Client: What is the target, and where does the binder sit on it?

Consultant: It is an acylphosphatase from Verrucomicrobiota. The binder, a nanobody, sits against a largely helical surface rich in glutamates. Nothing here comes from an assay: structures and effects on binding are all model predictions.

Client: The target sequence is: MSEQKIETEVWFSGLVQGVGFRYETLKVAKGYEVTGFVENLSDGRVHLLAQGDPTETKEFVEAVGERLSDYIRDTQQQSHPCESSLGSFQIRR

The starting nanobody is: DVQLVESGGGLVQPGGSLRLSCAASESYIRYLPMAWYRQGPGEQRELVAVIRIRDRTEYADSVKGRFTISRDNAKNMVYLLMSNLRPEDTAVYYCNRNNRGPWGQGTQVTVSS

How do they meet?

Consultant: Numbering runs sequentially along each chain, without an antibody scheme. The binder's CDR1 lies against a stretch from target Lys27 to Tyr32 and reaches Glu66 and Arg67. CDR2 faces target Glu56, Glu59, Glu62 and Ala63, while CDR3 reaches Glu33. Every swap is in the binder, and each variant is compared with the incumbent, the best design so far.

Client: Rate I53T as a modification to the binder's binding.

Consultant: Very harmful, most likely. Ile53 in CDR2 rests against target Glu59, Glu62 and Ala63. With threonine, no reliable binding pose emerges, suggesting that this spot needs a larger, greasier side chain.

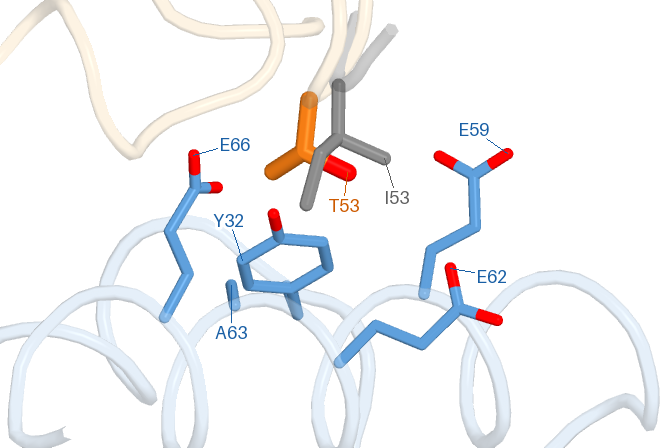
I53T near target Glu59, Glu62 and Ala63, with the old side chain gray, the new one orange and target residues blue. These views use one predicted model apiece and draw its polar contacts as dashes; some don't hold up in repeat predictions, and the text doesn't count them.

Client: Would R56S be a step backward?

Consultant: Yes, predicted binding worsens. Arg56 in CDR2 forms a salt bridge with target Glu59. Serine is short and uncharged, but this variant's placement is too uncertain to blame the missing bridge.

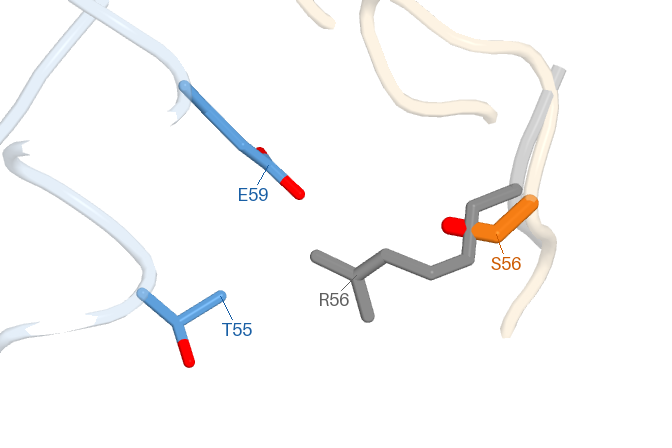
R56S near target Thr55 and Glu59, with the variant laid onto the earlier design's pose.

Client: Does R97I reduce affinity for the target?

Consultant: No, it raises predicted affinity greatly, and this becomes the incumbent. Arg97 in CDR3 only grazes target Lys30, and isoleucine only grazes Gly31. Elsewhere, binder Asp1 gains a salt bridge to Lys30, and binder Asn98 hydrogen-bonds to the Gly31 backbone. The benefit may be indirect, from removing a positive charge near a lysine and letting the loop settle.

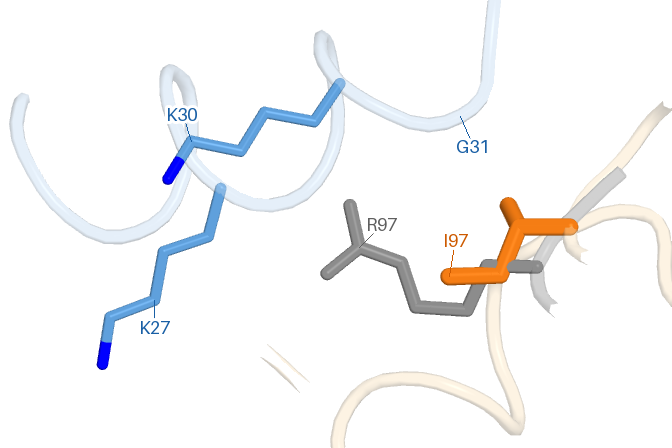
R97I near target Lys27, Lys30 and Gly31.

Client: Would you expect P33Y to destabilise the complex?

Consultant: Yes, it is likely destabilised severely. Pro33 in CDR1 nestles against target Gly31 and Tyr32, whereas the tyrosine variant has no dependable pose. Proline's compact, rigid ring probably suits both the space and the loop's shape.

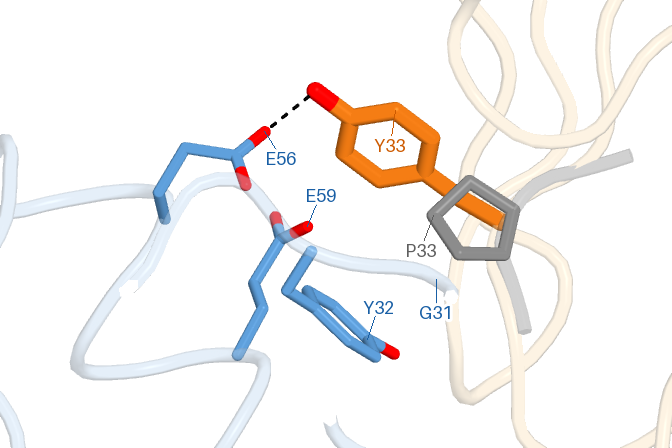
P33Y near target Gly31 and Tyr32.

Client: How would you rate I53T together with N98R?

Consultant: Very harmful, most likely. The incumbent's Ile53 lies against target Glu62, Ala63 and Glu66; threonine merely brushes target Tyr32, Glu59 and Ala63. In CDR3, Arg98 trades the asparagine's bond to the Gly31 backbone for a salt bridge with target Glu56, and binder Arg100 loses contact with Gly31. I53T already fares badly alone, so the effect of N98R is unclear.

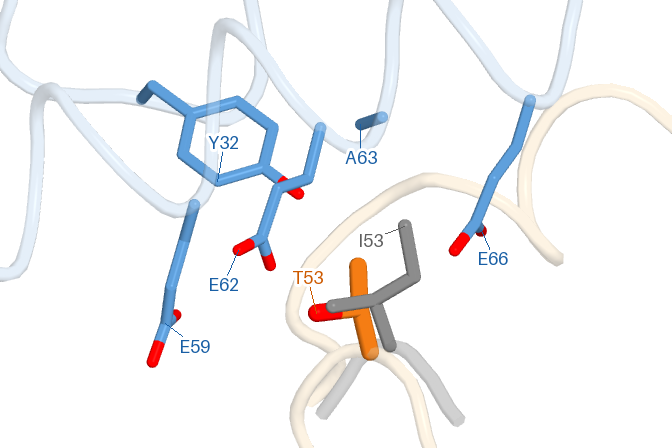
I53T near target Tyr32, Glu59, Glu62, Ala63 and Glu66.

Client: Would R54T set the binder back?

Consultant: Yes, predicted binding worsens sharply. Arg54 in CDR2 leans on target Glu62 and forms salt bridges with it and Glu66. Threonine keeps no lasting contact, and binder Asn98 also loses its bond to target Gly31. This acidic pair seems to want a long, positive side chain.

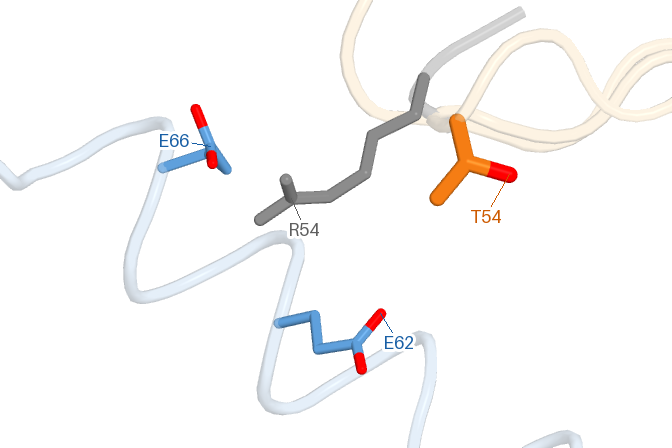
R54T near target Glu62 and Glu66.

Client: Does I53L lower affinity?

Consultant: No, predicted affinity rises, making this the incumbent, with R97I retained. Both side chains touch target Glu62, Ala63 and Glu66, so the contacts don't explain the gain. Leucine branches farther from the backbone and may fit the helix surface better.

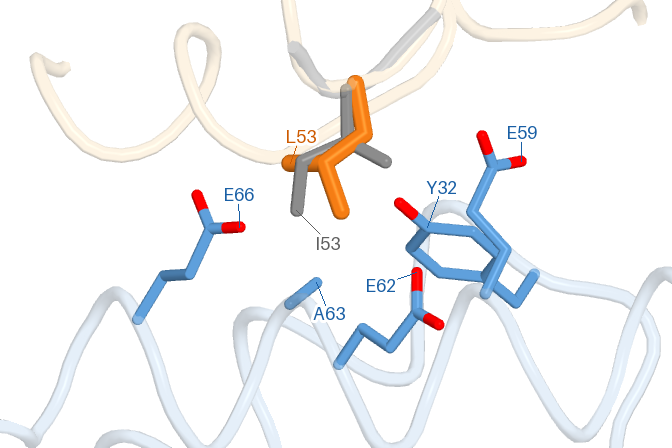
I53L near target Glu62, Ala63 and Glu66.

Client: Would you expect Y31H with I97L to destabilise the complex?

Consultant: Yes, it is likely destabilised. Tyr31 in CDR1 makes a backbone hydrogen bond to target Tyr32 and rests on Glu66 and Arg67; histidine preserves all that. Leu97 loses isoleucine's light touch on target Gly31, binder Asn98 loses its bond there, and binder Arg30 comes close to the like-charged target Arg67. Either swap could be responsible.

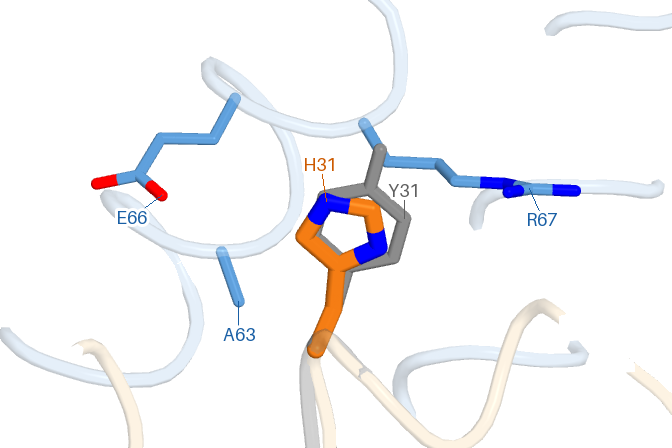
Y31H near target Ala63, Glu66 and Arg67.

Client: Rate Y31W combined with L53S.

Consultant: Very harmful, most likely. Trp31 keeps the tyrosine's contacts, but Ser53 gives up leucine's packing on target Glu62, Ala63 and Glu66 and only skims target Tyr32. That echoes threonine at 53, so I suspect the small polar residue, though this pair cannot clear tryptophan.

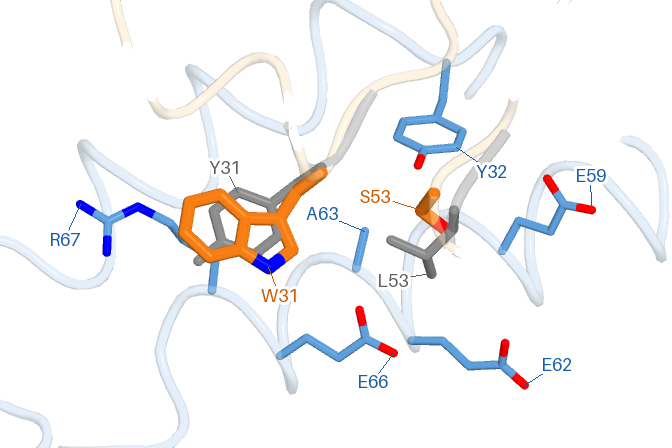
Y31W and L53S near target Tyr32, Glu62, Ala63, Glu66 and Arg67.

Client: Would Y28F with L32Y be a step backward?

Consultant: No, a predicted step forward, and both CDR1 swaps join the incumbent. Tyr28 rests on target Lys27, while phenylalanine also reaches Val28 and Arg67. Binder Tyr32 keeps leucine's packing on target Val28 and Gly31 and adds a hydrogen bond to the Lys27 backbone. Salt bridges also appear from binder Glu26 to target Lys27 and from binder Arg100 to target Glu33. Broader packing and an extra bond plausibly help, but the credit belongs to the pair.

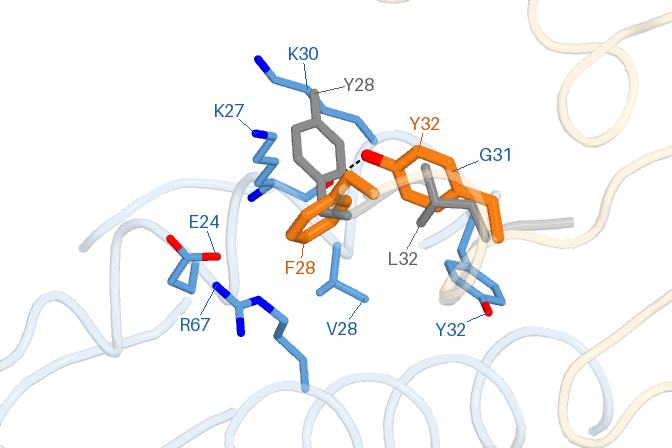
Y28F and L32Y near target Lys27, Val28, Gly31 and Arg67.

Client: Does Y31K reduce affinity?

Consultant: Yes, predicted affinity falls steeply. Where Tyr31 lies against target Glu66 and Arg67, lysine leaves the binder without a trustworthy pose. It lacks the flat ring, and its charge may be unwelcome beside Arg67.

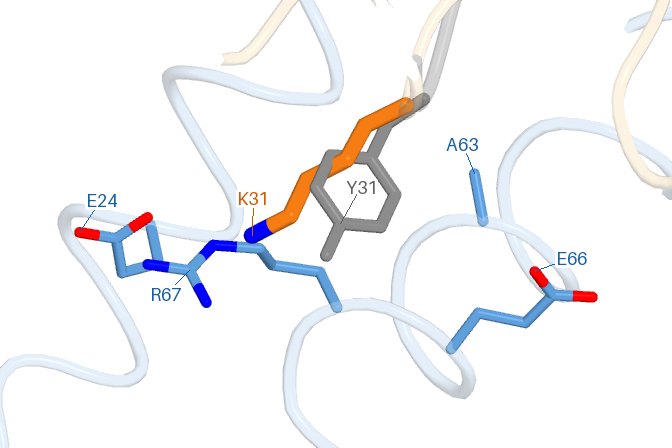
Y31K near target Glu66 and Arg67, with the variant laid onto the earlier design's pose.

Client: Would you expect R56W to destabilise the complex?

Consultant: No, stability likely stays about the same, and the incumbent stands. The salt bridge to target Glu59 disappears, and tryptophan finds no consistent contact. That bridge therefore looks dispensable here, and the contacts don't explain why serine fares worse in the earlier design.

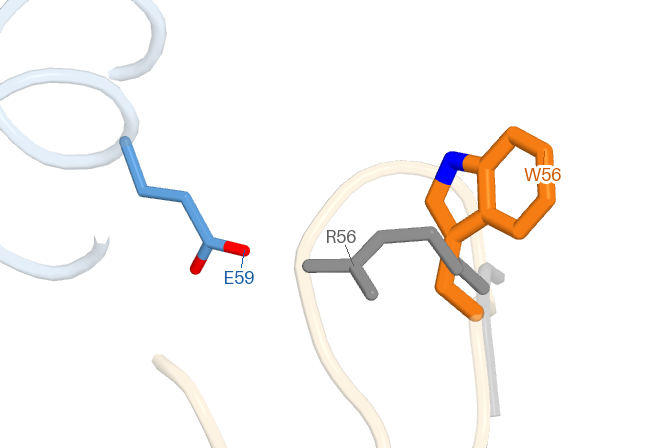
R56W near target Glu59.

Client: How does F28L rate?

Consultant: Harmful to binding, most likely. Phe28 spans target Lys27, Val28 and Arg67, but leucine reaches only Lys27, and binder Glu26 loses its salt bridge to that lysine. Being hydrophobic is apparently not enough; the ring's reach seems to matter.

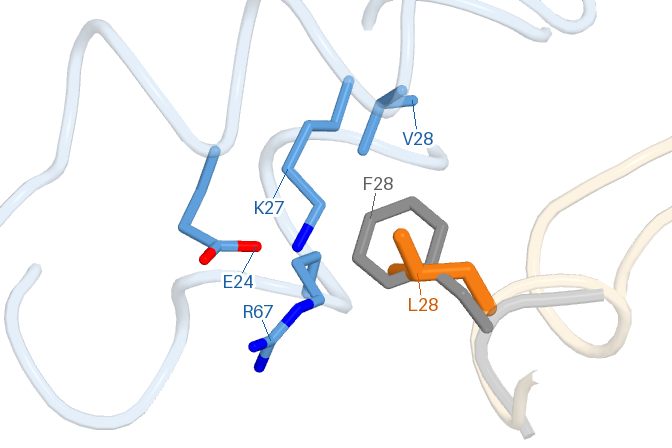
F28L near target Lys27, Val28 and Arg67.

Client: Would Y31P be a step backward?

Consultant: Yes, predicted binding worsens greatly. Proline keeps the backbone bond to target Tyr32 but touches Val28 instead of Glu66 and Arg67. Binder Phe28 slips off Val28, and binder Glu26 loses its bridge to target Lys27. Proline probably reshapes CDR1 as well as removing the aromatic surface.

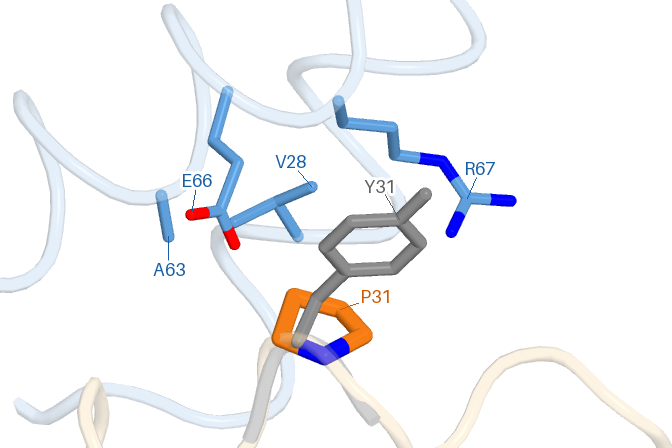
Y31P near target Val28, Glu66 and Arg67.

Client: Does P33L with R56T reduce affinity?

Consultant: Yes, by a large predicted margin. Pro33 sits against target Tyr32, whereas leucine only brushes it and Glu59. Thr56 loses the bridge to Glu59. Binder Arg100 gains packing on target Glu33 but loses its bond to the Lys30 backbone and its contact with Gly31. Given P33Y, I suspect the loss of proline, though either swap may contribute.

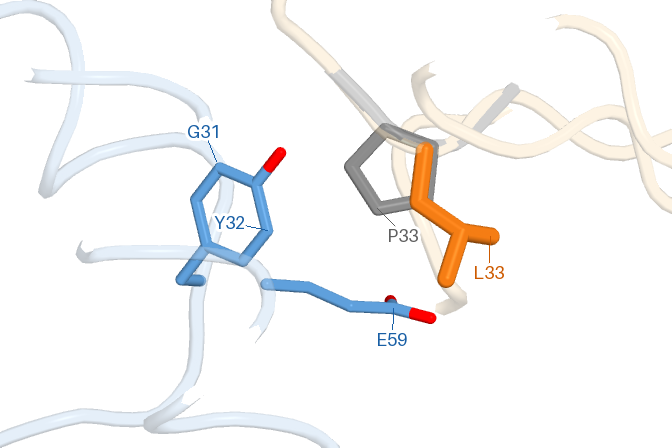
P33L near target Gly31, Tyr32 and Glu59.

Client: Would you expect Y32L with L53I to destabilise the complex?

Consultant: Yes, it is likely much less stable. Both restore starting residues. Leu32 keeps contact with target Val28 but loses Gly31 and the bond to the Lys27 backbone. Ile53 touches target Glu62 and Ala63, just as leucine does. The visible losses are at 32, but the earlier gain from I53L suggests that both could matter.

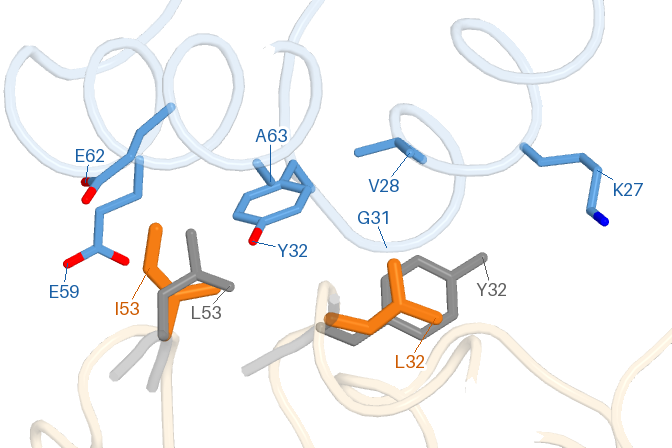
Y32L and L53I near target Lys27, Val28, Gly31, Glu62 and Ala63.

Client: Which design is best overall?

Consultant: The one carrying Y28F, L32Y, I53L and R97I. It is predicted to bind far better than the start, with a confidently modelled interface.

Its sequence is: DVQLVESGGGLVQPGGSLRLSCAASESFIRYYPMAWYRQGPGEQRELVAVIRLRDRTEYADSVKGRFTISRDNAKNMVYLLMSNLRPEDTAVYYCNINNRGPWGQGTQVTVSS

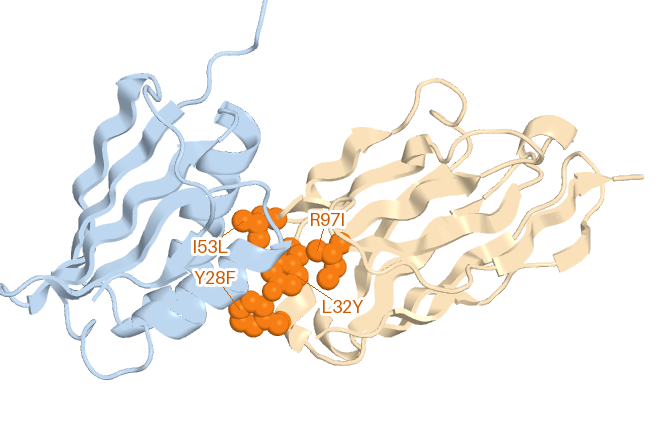
The final complex, with the target pale blue, the binder pale orange and side chains that differ from the start as orange spheres.

Client: So what does this target want from a binder?

Consultant: In CDR1, the predictions favor aromatic rings: Phe28 across target Lys27, Val28 and Arg67, Tyr31 against Glu66 and Arg67, and binder Tyr32 bonding to the Lys27 backbone. Compact Pro33 belongs against target Tyr32.

In CDR2, they favor hydrophobic Leu53 on target Glu62 and Ala63, beside positively charged Arg54 bridging Glu62 and Glu66. Position 56 accepts arginine or tryptophan. In CDR3, they favor isoleucine over arginine at 97, with Asn98 and Arg100 bonding to the target backbone from Lys30 to Tyr32, and Arg100 pairing with Glu33.

They argue against small polar residues at binder positions 53, 54 and 56, lysine or proline at 31, leucine at 28, and bulkier replacements for Pro33.